Substitutions in a nanobody against a TPR-containing Zn-dependent protease

The starting design is a 119-residue nanobody (VHH) that lies across a mostly helical surface of a Zn-dependent protease from Enterobacteriaceae. The target contains TPR repeats, and the sequence shown may be just one domain. None of these binders has been made or assayed, so all structures and effects on binding are predictions. Residues are numbered sequentially along each chain, not by an antibody scheme.

Target: MGSNNYDLARKTLQPLLSADPQNAWYLDLATDIDLGQKKTADAINRLKNAREIRTNPVLQLNLANAYLQGGQAAEAAQILNRYTFSYKDDSNGWDSAGAG

Starting nanobody: QVKLQESGGGLVQPGGSLRLSCASSVPVSSYKRTGWYRQAPGKQRELVAGILNNGNTNYADSVKGRFTISRDDAKNTVFLQMNSLTTEDTAVYYCNAYRSSGGDVGVYWGQGTQVTVSS

This is the structural model for those sequences.
Amino acid sequence: MGSNNYDLARKTLQPLLSADPQNAWYLDLATDIDLGQKKTADAINRLKNAREIRTNPVLQLNLANAYLQGGQAAEAAQILNRYTFSYKDDSNGWDSAGAG
Amino acid sequence: QVKLQESGGGLVQPGGSLRLSCASSVPVSSYKRTGWYRQAPGKQRELVAGILNNGNTNYADSVKGRFTISRDDAKNTVFLQMNSLTTEDTAVYYCNAYRSSGGDVGVYWGQGTQVTVSS
């Protein structure tokens, strides 16, 4: 899929995030766009600084995705151990709930 | 290849209802998120509603209480139920999906379906 699809997605998001900068949905969507464009460090920094990061499972799951794409499997596994159904079977050796 | 096909748009009177459908060429369960956006003439495309694979939803303030997004994995389709429509809802509505499973990452847009609310 070309960069045009991500550029359009980011342009569409930009005024929403500007108007509501701590909206968890918009922050999570911005992260998906960043990860699709290989801007992994930006994604991790955005999510780690989000107001609701400790309590919002949407943001937590996207942070785990960001860690995986950045090669930080241990950090991703810590998050994913709390979510048994979506990522348990996709964990190549980092799912500590089932494999230890 | 992933393909999204919208249907269900049309002309409706104020106060009426429409149900939009977005058929997917791959299982909708493989998307992290799907959603509906709209673009009125001369305006920027805006988020209307979204749904994550875990069922969590998000709605624009202007549609809360009137619109409902839902997902039917068996039909491979995402729906937008639009009730109590007003002329301000007139726009082209686009289906959107993000795929991030298995290392495949992508964002996909449908072609759009016109919704016109007019007396």
């Amino acid at each position: 899929m070309g960069s045009n699809n991500y550029d359009l997605a980011r342009k569409t998001l930009q005024p929403l995030l500007s108007a509501d900068p701590q909206n968890a949905w918009y922050l999570d969507l911005a992260t998906d766009i960043d990860l699709g464009q290989k801007k992994t460090a930006d994604a991790i920094n955005r999510l780690k600084n989000a107001r609701e990061i400790r309590t919002n499972p949407v943001l937590q799951l996207n942070l785990a995705n960001a860690y995986l794409q950045g090669g930080q499997a241990a950090e991703a596994a810590q998050i994913l151990n709390r979510y048994t159904f979506s990522y348990k079977d996709d964990s190549n050796g980092w799912d500590s709930a089932g494999a230890g | 290849q992933v393909k999204l096909q919208e249907s269900g748009g049309g002309l409706v009177q104020p106060g009426g209802s429409l149900r939009l459908s977005c058929a997917s060429s791959v299982p909708v369960s493989s998307y992290k998120r799907t959603g509906w956006y709209r673009q009125a003439p001369g305006k920027q495309r805006e988020l209307v509603a979204g749904i994550l694979n875990n069922g969590n939803t998000n709605y624009a303030d202007s549609v809360k209480g009137r619109f409902t997004i839902s997902r039917d994995d068996a039909k491979n389709t995402v729906f937008l139920q639009m009730n109590s429509l007003t002329t301000e809802d007139t726009a082209v509505y686009y289906c959107n999906a993000y795929r991030s499973s298995g290392g495949d990452v992508g964002v996909y847009w449908g072609q759009g379906t016109q919704v016109t609310v007019s007396s």

In CDR1, binder K32 and R33 form salt bridges with target D28 and D32. CDR2 rests on target W25 and V58, while CDR3 meets target L29, D32 and I33 through its Y98 and hydrogen-bonds through its backbone to target N5 and Y6. Framework residues also contribute, with Y37 and R45 against target T12, L47 against target Y26, and W109 against target L8 and A9. Each round alters the current lead, initially this design, and is judged against it.

In round 1, R33H in CDR1 is predicted to weaken binding. The arginine pairs with target D28 and D32 and lies against L29, whereas the histidine variant has no reliable placement on the target. Histidine is shorter and mostly uncharged at neutral pH, so it probably cannot serve this acidic patch.

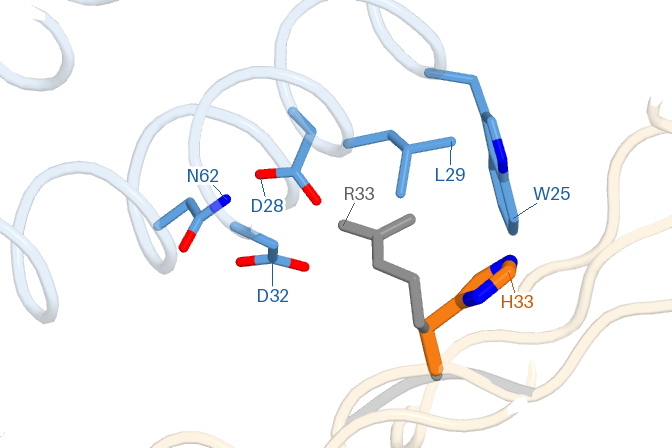
R33H overlaid on the earlier pose near target D28, L29 and D32, with the old side chain gray, the new one orange and target residues blue. Each close-up shows one of several predicted models, with close polar atoms joined by dashes; the text follows the consensus of the predictions, so the two can differ.

Round 2 tries Y98M in CDR3, which is expected to reduce affinity. The tyrosine covers target L29, D32 and I33, and with methionine the complex cannot be modelled with confidence. A flexible chain may be a poor replacement for a broad, rigid ring on this helix face.

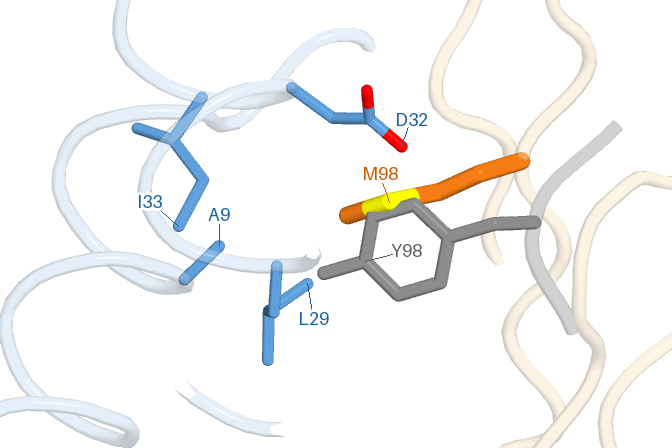
Y98M beside target L29, D32 and I33.

R33L, in round 3, is predicted to weaken binding. Leucine could in principle keep the nonpolar contact with target L29, but it has no charge to offer D28 and D32, and no dependable pose emerges. Hydrophobic bulk alone appears insufficient here.

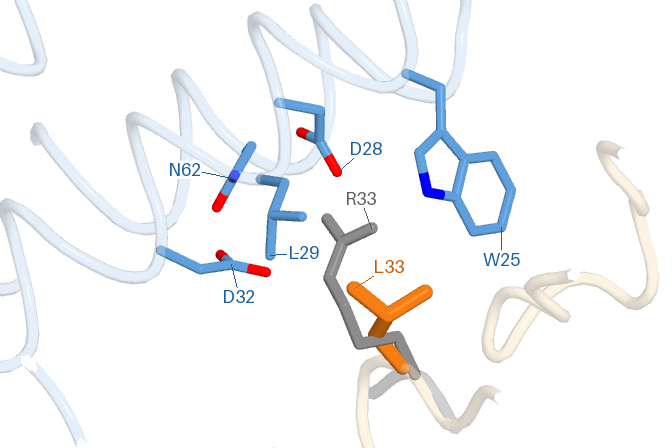
R33L overlaid on the earlier pose near target D28, L29 and D32.

Round 4 introduces K32R in CDR1, and affinity is expected to rise greatly. Arginine keeps the lysine's salt bridges to target D28 and D32, and rests against N62 where the lysine made a hydrogen bond. Elsewhere, binder L47 gains contact with target L16, while binder V107 loses its backbone hydrogen bond to target N5. The broad, flat guanidinium group plausibly suits the paired carboxylates better than lysine's compact amine. This variant becomes the current lead.

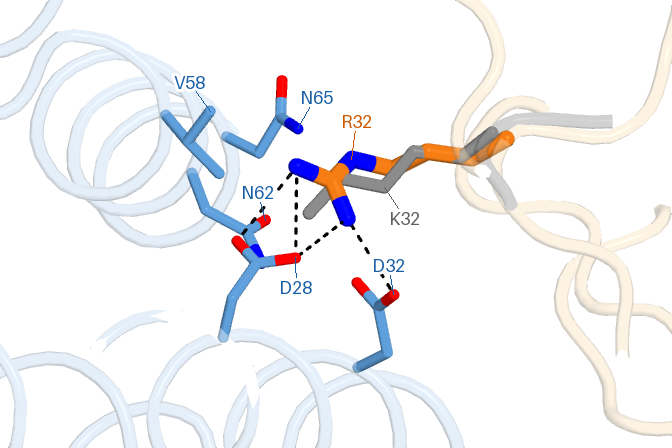
K32R with target D28, D32 and N62.

In round 5, G106T in CDR3 is predicted to weaken binding sharply. The glycine backbone hydrogen-bonds to target Y6, and the threonine variant finds no convincing position on the target. A β-branched side chain may crowd the site or forbid a loop conformation that glycine allows.

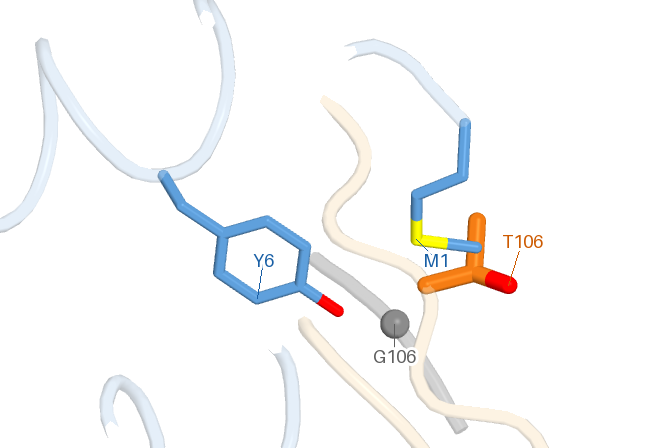
G106T overlaid on the earlier pose near target M1 and Y6.

R33A follows in round 6 and is expected to reduce affinity greatly. The nanobody adopts a different pose, in which the alanine sits against target L8 and A9, away from the arginine's partners D28, D32 and L29. This suggests that R33 helps set the orientation of the whole binder.

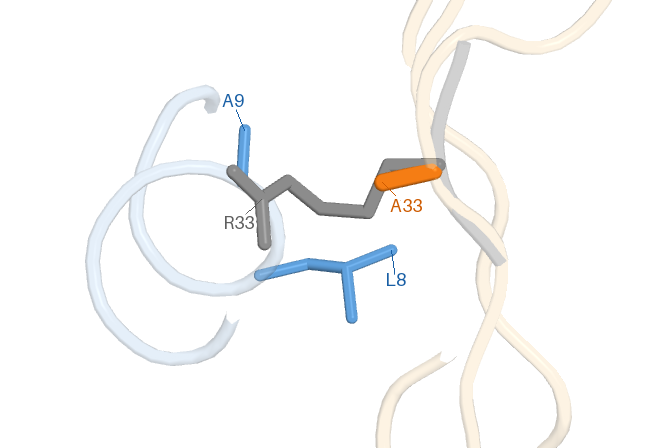
R33A near target L8 and A9, with the earlier binder overlaid on the new pose.

Round 7 places I51P in CDR2, with a large predicted weakening of binding. The isoleucine only grazes target W25, yet the proline variant has no trustworthy pose. So faint a contact hardly explains the result. More likely proline, which lacks a backbone amide hydrogen, distorts the strand supporting the loop.

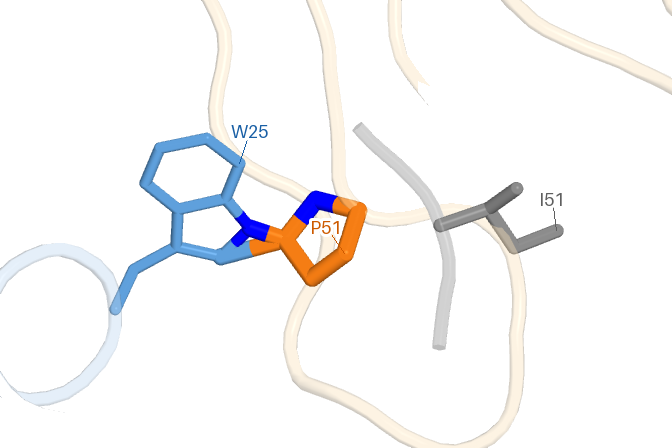
I51P beside target W25.

With L52A in round 8, also in CDR2, expected affinity is essentially unchanged. The leucine lies against target W25 and V58, while alanine reaches only W25. Binder R32 gains a hydrogen bond to target N62, binder R33 settles against target D28, and the backbone of binder G103 bonds to target Q69, although binder G106 loses its bond to target Y6. These gains and losses may offset each other. The current lead keeps L52.

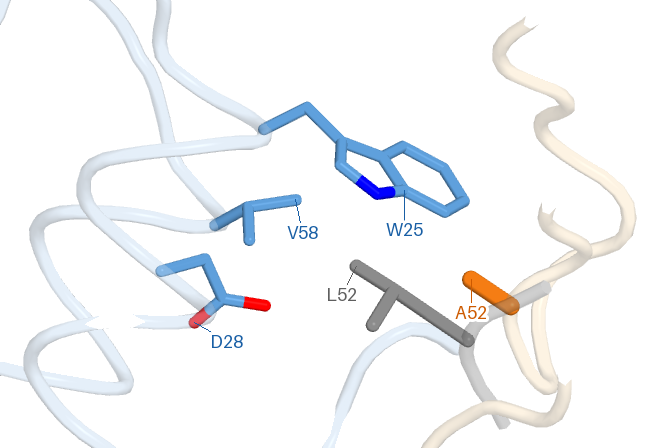
L52A with target W25, D28 and V58.

Round 9 tests R32Y, which is predicted to weaken binding severely. Tyrosine offers a flat surface but cannot reproduce the arginine's salt bridges to target D28 and D32, and the variant cannot be placed reliably. Since lysine and arginine each support a defined complex, positive charge seems to be the basic requirement.

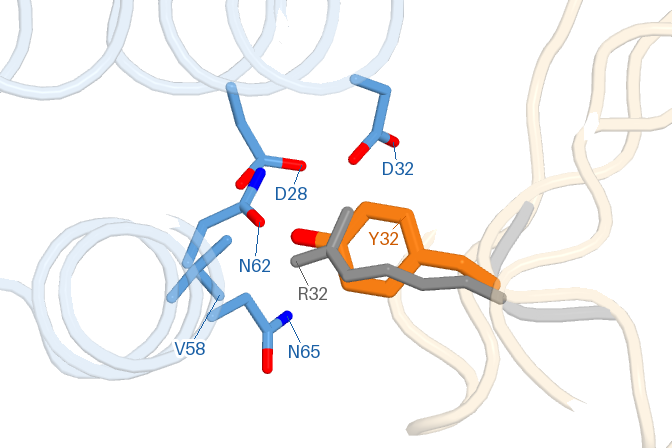
R32Y overlaid on the earlier pose near target D28, D32 and N62.

In round 10, Y108H in CDR3 is expected to reduce affinity substantially. The tyrosine rests on target M1, whereas histidine only brushes S3 and N5. The pose shifts, and although binder L47 picks up target W25, packing is lost between binder R32 and target D32, binder R45 and target T12, and binder Y98 and target L29. The larger ring may help hold the nanobody in register from the edge of the interface.

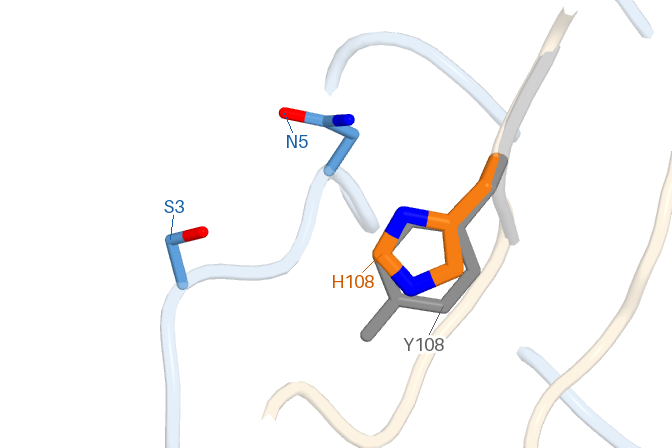
Y108H near target S3 and N5, with the earlier binder overlaid on the new pose.

Round 11 makes V105A in CDR3 and is predicted to strengthen binding. The valine presses against target G36, while alanine sits only lightly by Y6, L35 and G36, and binder G106 loses its backbone hydrogen bond to target Y6. These contacts do not account for the gain, though a smaller side chain might ease the fit of the loop. The current lead now carries K32R and V105A.

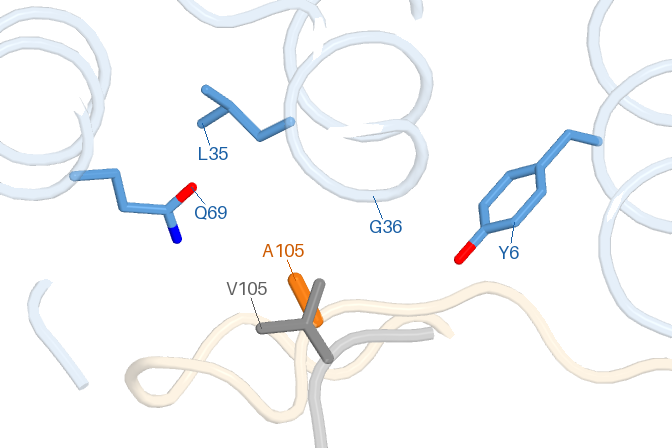
V105A with target Y6, L35 and G36.

Round 12 applies L52A to this new background, where it is expected to reduce affinity greatly. Alanine gives up target V58 and hardly reaches W25. Binder R32 loses its packing on target N62, and binder W109 loses a hydrogen bond to the backbone of target N5. In return, binder R33 gains contact with target D28 and binder G106 regains its bond to target Y6. The contrast with round 8 suggests that tolerance of a small residue here depends on how the rest of the interface settles.

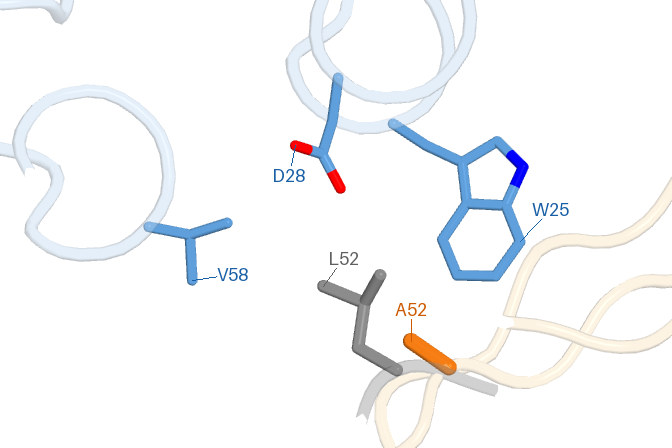
L52A near target W25, D28 and V58.

For R33Q in round 13, binding is predicted to weaken markedly. Glutamine hydrogen-bonds to target W25 and D28 and lies against W25, but the salt bridges and the contact with L29 are gone. The pose shifts, moving binder Y37 onto target L16 and W25 and taking binder Y37 and R45 off target T12. Binder R32 trades packing on target N62 for a hydrogen bond. Neutral hydrogen bonds apparently cannot replace the arginine's charge and reach.

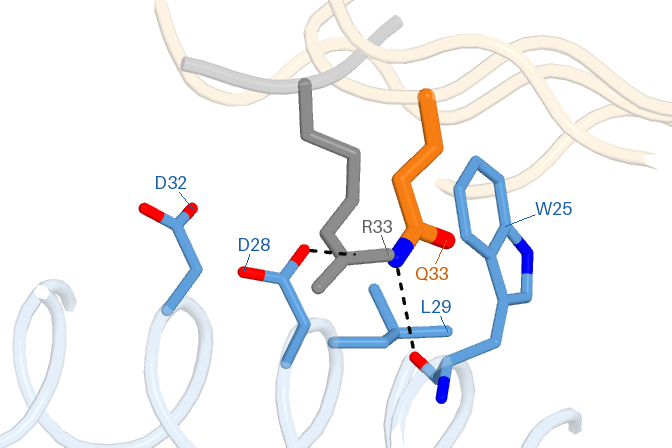
R33Q with target W25, D28, L29 and D32.

S101R in CDR3, tried in round 14, is expected to leave affinity about the same. The serine just skims G100 at the target's C-terminus, and the arginine finds no lasting partner. Added positive charge seems to bring little without a carboxylate to engage, and S101 is retained.

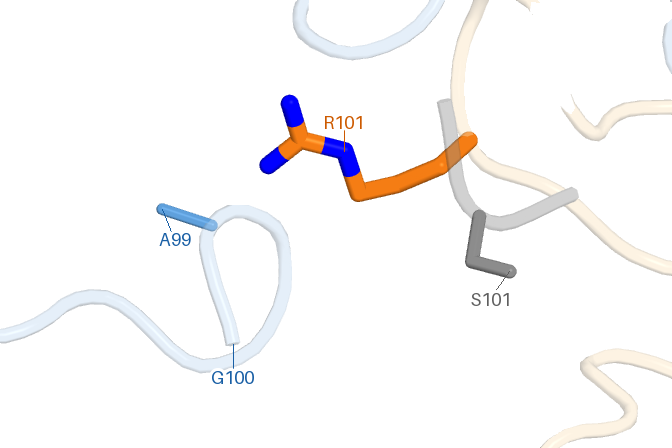
S101R near target A99 and G100.

Round 15 repeats R32Y, now alongside V105A, and binding is again predicted to weaken severely. The arginine pairs with target D28 and D32 and rests on N62, while the tyrosine variant once more lacks a credible pose. The need for charge here appears to hold in either background.

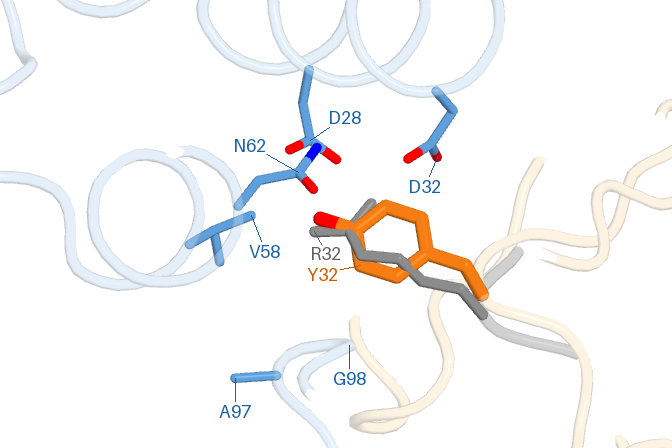
R32Y overlaid on the earlier pose near target D28, D32, V58 and N62.

In round 16, G50E in CDR2 is expected to cause a large reduction in affinity. The glycine makes only glancing contact with target W25. Glutamate packs against that residue and hydrogen-bonds to it, but also brings negative charge close to target D28. The pose shifts so that binder L47 meets target W25, while binder L52 leaves target W25 and V58 and binder R32 no longer rests on target N62. Repulsion and added bulk probably outweigh the new contacts.

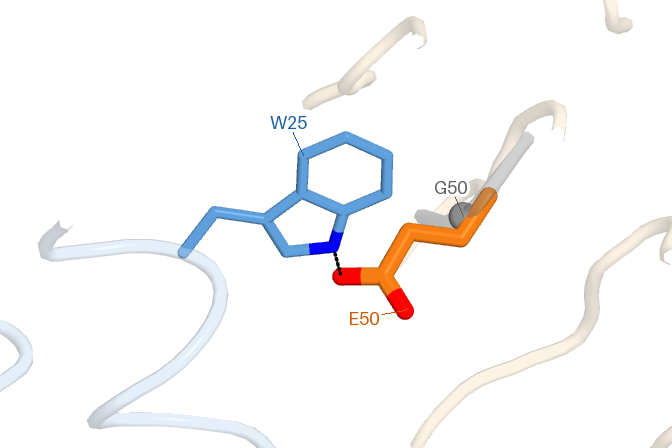
G50E beside target W25.

The best design overall carries K32R and V105A. It has a confidently modelled interface and is predicted to bind much more strongly than the starting nanobody.

Final nanobody: QVKLQESGGGLVQPGGSLRLSCASSVPVSSYRRTGWYRQAPGKQRELVAGILNNGNTNYADSVKGRFTISRDDAKNTVFLQMNSLTTEDTAVYYCNAYRSSGGDAGVYWGQGTQVTVSS

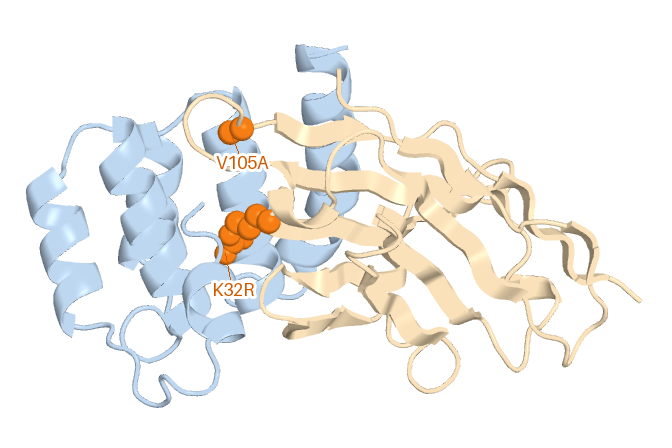
The whole final complex, with the target pale blue, the binder pale orange and the side chains that differ from the start as orange spheres.

The predictions favor a binder that meets target D28 and D32 with long, positively charged side chains, specifically arginine at binder positions 32 and 33. Around that center, they favor the aromatic ring of binder Y98 over target L29 and I33, and binder L52 against target W25 and V58, although the leucine's importance varies with background. Binder Y37, R45, L47, N58, V107 and W109 complete the modelled interface, but none was varied. In CDR3, the preference is for a small residue at 105, glycine at 106 and tyrosine at 108. The changes to avoid are neutral residues at 32 or 33, proline at 51, and an acidic side chain at 50, close to the target's own D28.